Q: The target is a bacterial DUF3151 domain-containing protein, and the binder is an antibody Fv: HC is its heavy chain, LC its light chain, each numbered sequentially.
Target sequence: MAKDPSDVSAPDQENAGEGVVLADSSVISALSAQGREHFNDVAKDHLNSPLVWALLAEGALLTGSESSDMAAYSYASTGVFLGRQLLEEAGWEPGDTLLWQHLPNQGLIRAMRARAQAARRLGAEEESTQLWADLEELCPDLPQ
Starting binder: VH: EVQLQQSGAELVKAGASVKLSCPASGLTSTNPYMHWVKQRPEQGLEWIGRINMESGETKFDPKFQGKATITADTSSNTAYLQLSSLTSEDTAVYYCARKAKNVFAYWGQGTTLTVSS VL: DIQMTQSSSSFSVSLGDRVTITCKATEDIYKQLAWYQQKPGSAPRLLISGASTLQTGVPSRFSGSGSGKDYTLSITSLQTEDVATYYCQQALKNPSTFGGGTKLEIK

Predicted structure:
């Protein structure tokens, strides 16, 4: 778990209460407590977490082979599915935003981004373009 | 400007049904949801459920499943709340409301329902 | 479901008082909390979202604060038009849930 490395601003506590916040904080606490080198053990206890699947997808994208891009697409799609369930549970409605600065939101956001990236590498250009458009609408403060 | 013009007060016998209306104006196409909230005398506010006014899809608090039905008429931009098998527990003010960022930013004026024995 | 508790159901207050109303959630709601004002015969009016963000048209004598499970609404220099019932609402998860309300009464 880490802050967005491209964002030089600290989280703004006065603005932290704006937007929707997903119920995906338990995995963040577990990773902090056990360390990232124990990710596989943490992941097995948090299979419902969009962040778990986003992290798996991002790792597969770093490998960069066609088979690992397929795995990334699968992992990211799982994260998106679970994140959409959390989004509904949080009462999100069209026009509501999901701010990056709230760490529990990053699982769904990163899963969507990873899925868009994997889709582009695999030649699914229309899907990738639509996913980026959806993500920009949902998360307007997403770092580039 | 969003305006929610609810129907007038109702006095209804126990055991009957009632249908309350919430004609809306100024709704945006980006958020088609309408919510219903119950307020009993001396009680707090209780969320009943919501409807996507374009698709007709609904979601309810489990407490109100079987009691409440929510419908919409897209041609008139009107949401409806139907309450069945009325009892004294249904005597309340019923609000339609619209959320923004998970808070109820717009409220109708409320419809008072009185259930007589 | 997240339950919201307002420990005081009413306060007797005087004009000019500072009033503090509290609200407690059963779990961390990450400042996803709203405050509503309701006067007799009227619908609730949204005062504060995100625990501390004043809505347009709300007097600056109102303020909100809190984090985690514990939140407060403060009114400095109470006015006659502030006599109402105040509700908190968690805005984190469905179903939306409200506190039981705190009624202000002039002494």
């Amino acid at each position: 778990m880490a802050k967005d490395p491209s964002d030089v601003s600290a989280p703004d506590q006065e603005n932290a209460g704006e937007g929707v916040v997903l119920a995906d904080s338990s995995v963040i606490s577990a990773l902090s407590a056990q360390g990232r080198e124990h990710f596989n053990d943490v992941a097995k206890d948090h299979l419902n977490s969009p962040l778990v699947w986003a992290l798996l997808a991002e790792g597969a994208l770093l490998t960069g082979s066609e088979s690992s891009d397929m795995a990334a697409y699968s992992y990211a799609s799982t994260g998106v599915f679970l994140g959409r369930q959390l989004l509904e549970e949080a009462g999100w409605e069209p026009g509501d935003t999901l701010l990056w600065q709230h760490l529990p939101n990053q699982g769904l956001i990163r899963a969507m981004r990873a899925r868009a990236q994997a889709a582009r590498r695999l030649g699914a250009e229309e899907e990738s373009t639509q996913l980026w458009a959806d993500l920009e609408e949902l998360c307007p403060d997403l770092p580039q | 400007e969003v305006q929610l013009q609810q129907s007038g007060a109702e006095l209804v016998k126990a055991g009957a049904s009632v249908k309350l209306s919430c004609p809306a104006s100024g709704l945006t196409s980006t958020n088609p949801y309408m919510h219903w909230v119950k307020q009993r005398p001396e009680q707090g506010l209780e969320w009943i459920g919501r409807i996507n006014m374009e698709s007709g899809e609904t979601k309810f608090d489990p407490k109100f499943q079987g009691k409440a039905t929510i419908t919409a008429d897209t041609s008139s931009n009107t949401a409806y709340l139907q309450l069945s098998s009325l009892t004294s527990e249904d005597t309340a003010v019923y609000y339609c409301a619209r959320k923004a960022k998970n808070v109820f930013a717009y409220w109708g004026q409320g419809t008072t329902l009185t259930v007589s024995s | 479901d997240i339950q919201m508790t307002q420990s005081s159901s009413s306060f007797s207050v005087s004009l000019g008082d500072r009033v503090t109303i509290t609200c407690k959630a059963t779990e961390d709601i990450y400042k996803q909390l709203a405050w509503y004002q309701q006067k007799p015969g009227s619908a609730p009016r949204l005062l504060i979202s995100g625990a501390s963000t004043l809505q347009t048209g709300v007097p600056s004598r109102f303020s909100g604060s809190g984090s985690g499970k514990d939140y407060t609404l403060s009114i400095t220099s109470l006015q006659t038009e502030d006599v109402a019932t105040y509700y908190c609402q968690q805005a984190l998860k469905n179903p939306s849930t409200f506190g039981g309300g705190t009624k202000l009464e002039i002494k």
The structures are all modelled, and each edit's effect is inferred from how a structure prediction model scores the interface, not from any measurement. Step 1 edits LC L92→Y, in CDR-L3. Should this variant be considered a downgrade from the parent, here the starting design?

A: No, it is predicted to be a large upgrade. LC L92 rests against the target's V21; LC Y92 covers both V21 and A23. A likely reason is that the larger aromatic ring suits this nonpolar patch. The gain comes even though HC R50 loses its salt bridge with the target's E93. LC Y92 is carried forward.

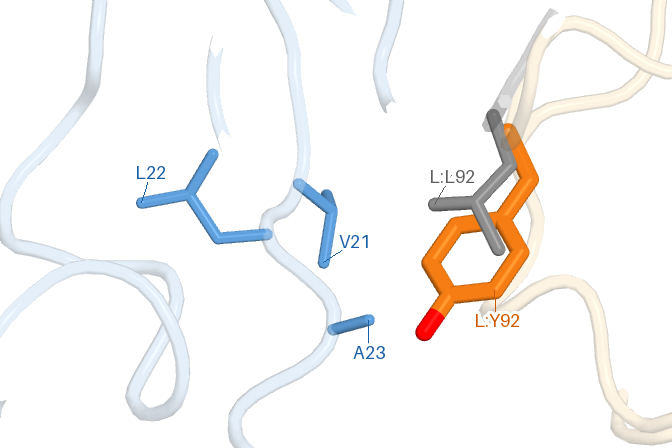
LC L92→Y, with the old side chain in gray, the new one in orange and the target's V21, L22 and A23 in blue. The close-ups each come from a single predicted structure, whose polar contacts are dashed; only those that persist from model to model count as bonds in the text.

Q: Step 2 edits HC T30→Q, in CDR-H1. Does the variant outperform the parent at binding?

A: No, the two are predicted to perform about alike. HC T30 sits at the margin, only just reaching the target's P94 and G95, while HC Q30 lies against G95. Glycine has no side chain for glutamine to engage, which may be why the extra contact adds little. The parent keeps HC T30.

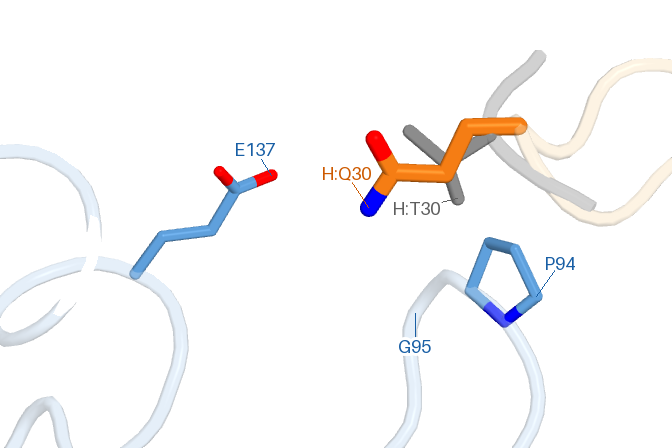
HC T30→Q, near the target's P94, G95 and E137.

Q: Step 3 pairs HC P32→R, in CDR-H1, with LC Y92→R, in CDR-L3. Claim: this variant and the parent bind the target about equally. True or false?

A: False; the variant is predicted to bind far worse. In the parent, HC P32 touches the target's P94, and LC Y92 covers V21 and A23. With both arginines in place, the model finds no pose it can trust, so there are no new contacts to read. Putting positive charge where nonpolar side chains met nonpolar residues probably hurts, but the pair doesn't show which arginine matters more. Neither is kept.

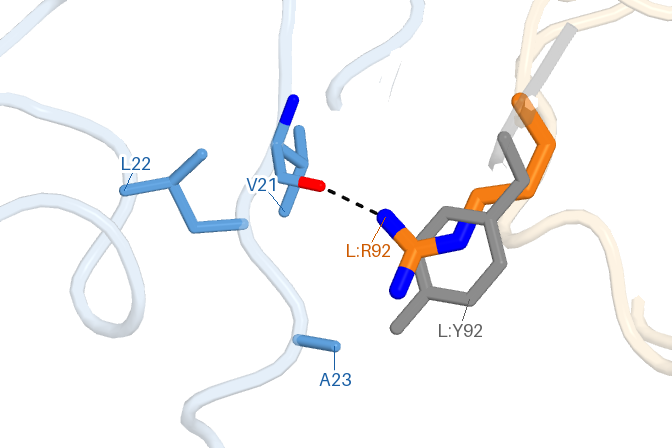
LC Y92→R, near the target's V21, L22 and A23.

Q: Step 4 pairs HC N102→L, in CDR-H3, with LC Q32→R, in CDR-L1. Would you expect these edits to help the binder engage the target?

A: Yes, they should help, by a plain margin. HC N102 touches the target's V20 and hydrogen-bonds to the backbone of A90; HC L102 keeps only the V20 contact. LC Q32 merely rests against V21. LC R32 does much more: it hydrogen-bonds to the backbone of A16, E18 and G19 and to the side chain of the target's H102, and it touches G17, E18 and V21. Arginine's length and many hydrogen-bonding groups plausibly suit this loop, though the edits weren't separated. The new parent carries both, along with LC Y92.

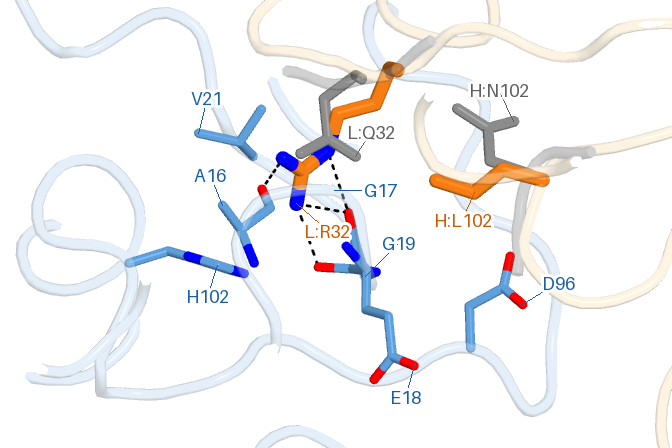
LC Q32→R and HC N102→L, near the target's A16, G17, E18, G19, V21, D96 and H102.

Q: Step 5 pairs HC P32→R, in CDR-H1, with HC L102→Y, in CDR-H3. Would the variant outcompete the parent for the target?

A: No, it would plausibly lose, and by a wide margin. HC P32's contact with the target's P94 disappears, and HC R32 finds no lasting partner. HC Y102 gives up V20 but hydrogen-bonds to E18, through both side chain and backbone, and to the backbone of G19, which it also touches. HC K59 gains a contact with E88, while LC R32 loses one with G17. On paper that looks like a fair trade, so the contacts don't fully explain so large a predicted drop. The parent stands.

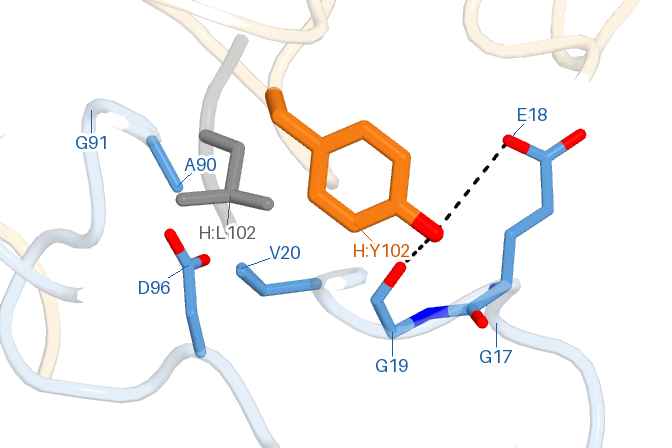
HC L102→Y, near the target's G17, E18, G19, V20, A90, G91 and D96.

Q: Step 6 pairs LC A91→K with LC Y92→K, neighbors in CDR-L3. Should this variant be considered a downgrade from the parent?

A: Yes, a large one by prediction. LC position 91 stays at the edge of the target's A90 with either residue. At position 92, tyrosine lies near V21, A23, E89 and A90, whereas lysine keeps only a marginal approach to E89 and A90. HC K99 gains a salt bridge with E93, and HC L102 a contact with G19, yet neither rescues the design. Lysine's charged, flexible chain is probably a poor replacement for an aromatic ring beside V21 and A23, although LC A91→K may contribute. Both edits are dropped.

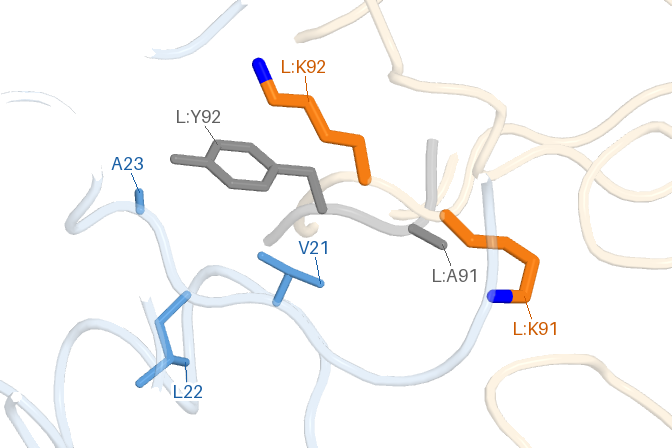
LC Y92→K and LC A91→K, near the target's V21, L22 and A23.

Q: Step 7 edits HC A100→R, in CDR-H3. Does the variant outperform the parent at binding?

A: No, they are predicted to perform about alike. Neither HC A100 nor HC R100 makes a steady contact with the target. A side chain that meets nothing has little to add or spoil, which fits the flat result. The parent keeps HC A100.

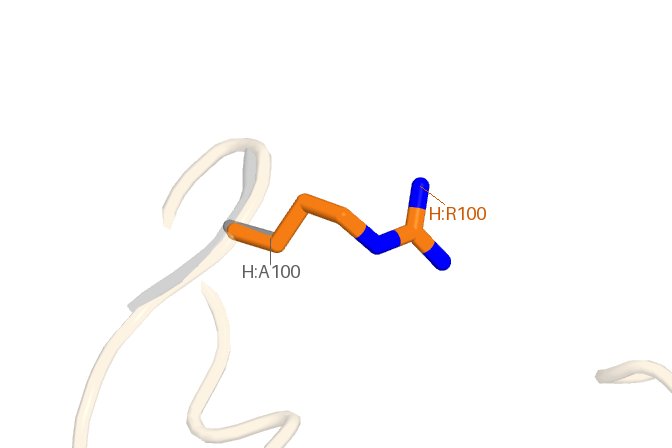
HC A100→R, with no target residue close enough to be drawn.

Q: Step 8 edits LC T53→Y, in CDR-L2. Claim: the variant and the parent bind the target about equally. True or false?

A: True, about equally, as far as the model can tell. LC T53 has no steady contact in the parent, while LC Y53 rests against the target's A16 and E18. The contacts don't say why that added surface brings no predicted benefit. LC T53 stays.

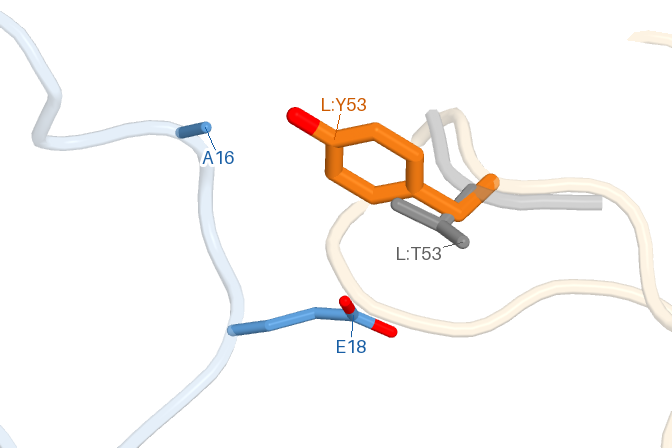
LC T53→Y, near the target's A16 and E18.

Q: Step 9 pairs HC Y33→L, in CDR-H1, with LC R32→M, in CDR-L1. Would you expect these edits to help the binder engage the target?

A: No, they should hinder engagement, by a plain margin. HC Y33 touches the target's E93 and P94; HC L33 keeps only E93. LC M32 still meets V21 but has none of LC R32's hydrogen bonds to the 16–19 loop and the target's H102. Methionine is long enough to reach but can't replace arginine's polar contacts, a probable cause of the loss, with HC Y33→L possibly adding to it. Neither edit is kept.

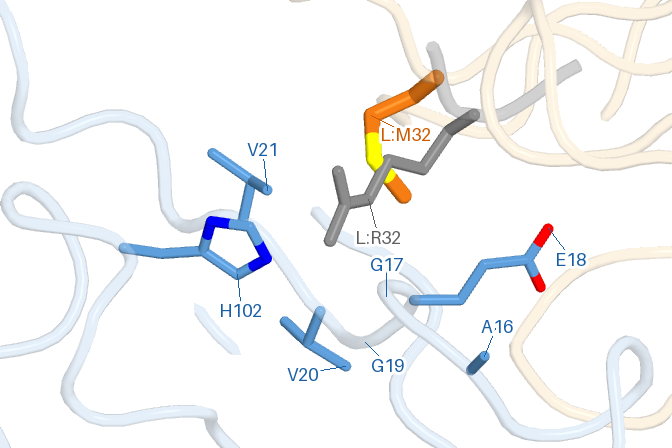
LC R32→M, near the target's A16, G17, E18, G19, V20, V21 and H102.

Q: Step 10 tries other residues at the same two positions, HC Y33→K and LC R32→T. Would the variant outcompete the parent for the target?

A: No, it would plausibly lose heavily. The model settles on no reliable pose, so the new side chains' contacts can't be read. What is at stake is clear from the parent: HC Y33 against E93 and P94, and LC R32's hydrogen bonds around the loop. Threonine is short and uncharged, so it probably can't do arginine's work, but the share due to HC Y33→K is unknown. The parent is unchanged.

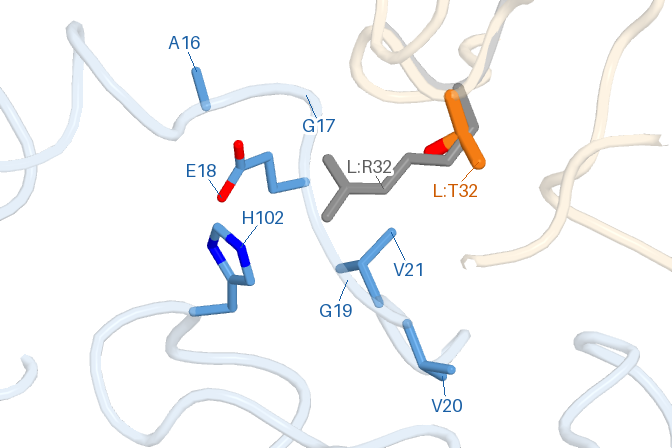
LC R32→T, with the variant laid onto the earlier design's pose, near the target's A16, G17, E18, G19, V20, V21 and H102.

Q: Step 11 pairs HC T30→I, in CDR-H1, with LC R32→N, in CDR-L1. Should this variant be considered a downgrade from the parent?

A: Yes, a plain downgrade by prediction. HC I30 stays at the margin of the target's P94 and G95, just as HC T30 does. LC N32 only skims G17, G19 and V21, without arginine's hydrogen bonds. Asparagine is polar but much shorter, so the loss more likely comes from the light chain, though the pair can't prove it. LC R32 and HC T30 remain.

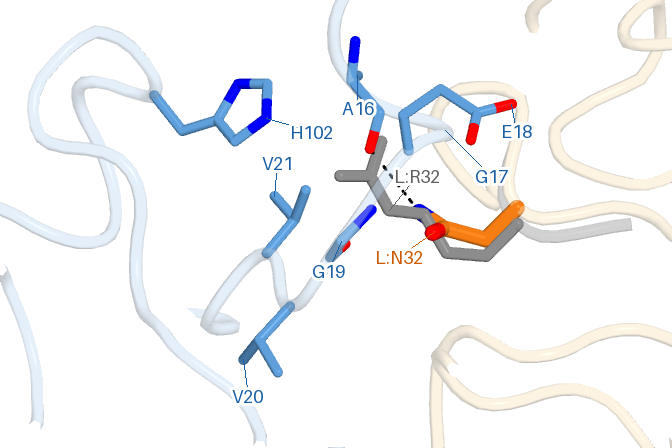
LC R32→N, near the target's A16, G17, E18, G19, V20, V21 and H102.

Q: Step 12 pairs HC K101→Q, in CDR-H3, with LC Y30→S, in CDR-L1. Does the variant outperform the parent at binding?

A: Yes, it is predicted to outperform it by a plain margin, in a slightly shifted pose. HC K101 only approaches the target's D96. HC Q101 touches E18, G19 and D96, its side chain hydrogen-bonds to T97's side chain and backbone, and its own backbone hydrogen-bonds to D96. LC Y30 sits loosely near A16, G17 and S25, while LC S30 rests against V21. HC L102 also reaches G91. LC R32 trades its bond to the target's H102 for one to the backbone of G17. Glutamine's polar, uncharged end plausibly suits T97, but credit can't be divided between the edits. Both join the parent.

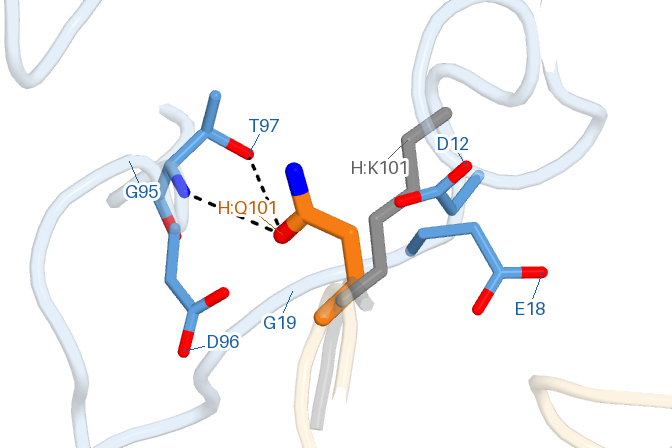
HC K101→Q, with the old binder laid onto the new pose, near the target's D12, E18, G19, G95, D96 and T97.

Q: Step 13 edits HC K99→Y, in CDR-H3. Claim: the variant and the parent bind the target about equally. True or false?

A: False; the variant is predicted to bind far worse. HC K99 lies against the target's E93, and with tyrosine there the model no longer produces a dependable pose. Losing a positive charge beside an acidic residue is the likely reason, and this edit was made alone, so the drop belongs to it. HC K99 stays.

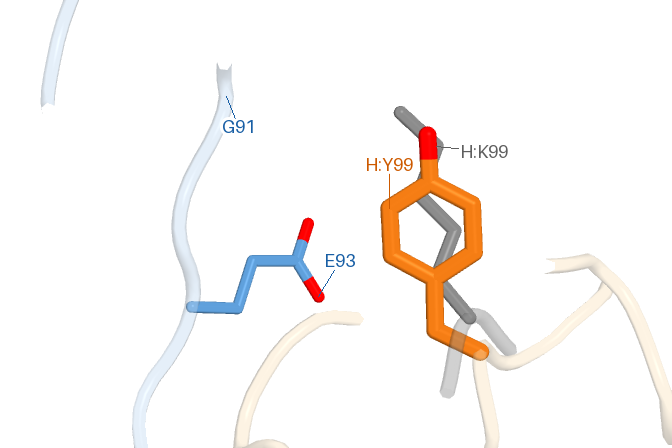
HC K99→Y, with the variant laid onto the earlier design's pose, near the target's G91 and E93.

Q: Step 14 pairs HC H35→R, in CDR-H1, with HC Q101→W, in CDR-H3. Would you expect these edits to help the binder engage the target?

A: No, they should hinder engagement severely. HC H35 hydrogen-bonds to the target's E93, and HC R35 turns that into a salt bridge. HC W101, however, leaves E18, G19, D96 and T97 for R84, L87 and M112, with a hydrogen bond to D134, in a different pose altogether. Large, aromatic tryptophan probably can't fill glutamine's polar role, though the two edits weren't tested apart. The parent keeps HC H35 and HC Q101.

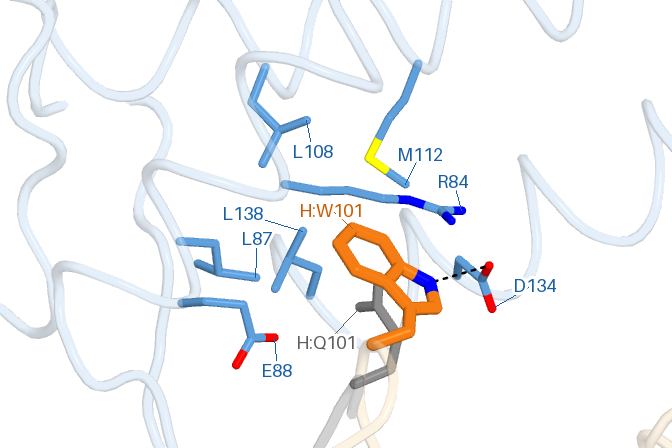
HC Q101→W, with the old binder laid onto the new pose, near the target's R84, L87, E88, L108, M112, D134 and L138.

Q: Step 15 pairs HC L102→I, in CDR-H3, with LC Y92→D, in CDR-L3. Would the variant outcompete the parent for the target?

A: No, it would plausibly lose by a wide margin. The pose shifts: HC I102 meets the target's E88 instead of V20 and G91, and LC D92 holds no steady contact where LC Y92 covered V21 and A23. HC Q101 loses G19, LC S30 loses V21, and LC R32 loses its bond to G17. A small, negatively charged side chain is a poor match for a nonpolar patch, which probably matters here, but the isoleucine may share the blame. Neither edit is kept.

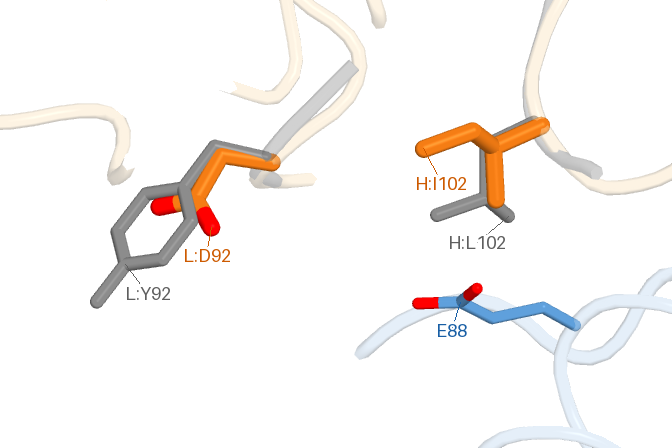
HC L102→I and LC Y92→D, with the old binder laid onto the new pose, near the target's E88.

Q: Step 16 pairs HC K59→R, in CDR-H2, with HC K99→Y, in CDR-H3. Should this variant be considered a downgrade from the parent?

A: Yes, a large one by prediction. HC K59 only brushes the target's E88, whereas HC K99 lies against E93. With both edits, no trustworthy pose emerges. HC K99→Y is enough to cause such a drop by itself, so this says little about HC K59→R, which keeps the positive charge. The parent stands.

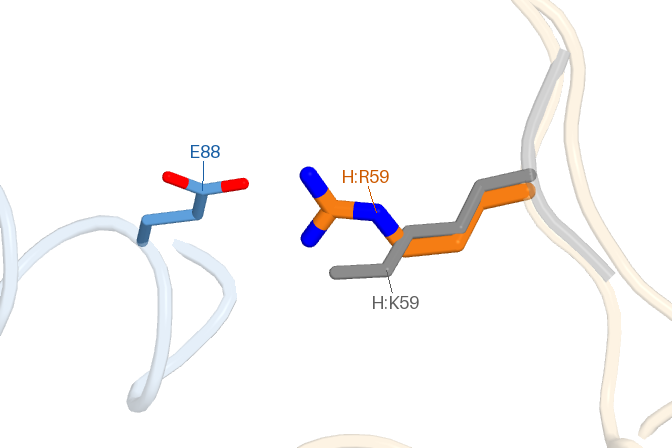
HC K59→R, with the variant laid onto the earlier design's pose, near the target's E88.

Q: Which design is best overall, and how does it compare with the start?

A: The best is the step 12 design, predicted to be far better than the start. It carries HC K101→Q and N102→L, and LC Y30→S, Q32→R and L92→Y.
Final binder: VH: EVQLQQSGAELVKAGASVKLSCPASGLTSTNPYMHWVKQRPEQGLEWIGRINMESGETKFDPKFQGKATITADTSSNTAYLQLSSLTSEDTAVYYCARKAQLVFAYWGQGTTLTVSS VL: DIQMTQSSSSFSVSLGDRVTITCKATEDISKRLAWYQQKPGSAPRLLISGASTLQTGVPSRFSGSGSGKDYTLSITSLQTEDVATYYCQQAYKNPSTFGGGTKLEIK

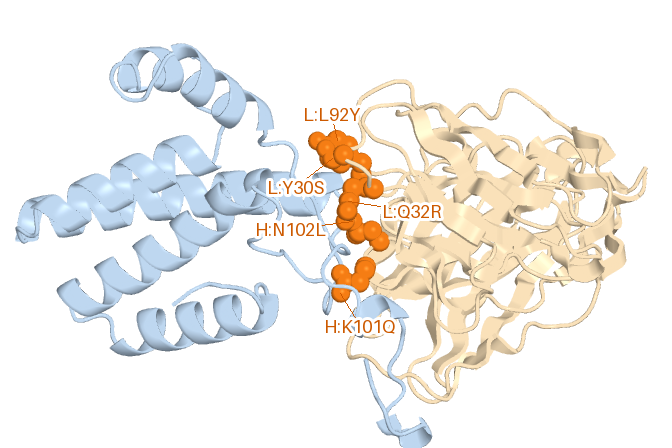
The whole final complex, with the target in pale blue, the binder in pale orange and the side chains that differ from the start as orange spheres.

Q: What does this target want from a binder?

A: The predictions favor an aromatic side chain at LC 92, against V21 and A23. Tyrosine beats leucine there in a clean comparison, and arginine, lysine and aspartate all appear in heavily losing pairs. At LC 32 they favor arginine, which can hydrogen-bond along the 16–19 loop; methionine, threonine and asparagine each sit in a losing pair.

Around the acidic E93, HC K99 is the firmest lesson, since tyrosine fails there even alone. HC N31 and H35 also hydrogen-bond to E93 in the final model. HC Y33 touches E93 and P94, and both pairs that replace it lose. HC P32 meets P94, and arginine there appears in two heavily losing pairs.

In CDR-H3, polar HC Q101 suits D96 and T97, and nonpolar HC L102 suits V20 and G91, though each arrived with a partner edit. Tryptophan at 101, and tyrosine or isoleucine at 102, are best avoided, with the same doubt. HC 30, HC 100 and LC 53 look tolerant: their single edits change little. Above all, more contacts don't guarantee a better prediction; what seems to count is keeping the nonpolar patch covered, E93 engaged and the 16–19 loop held.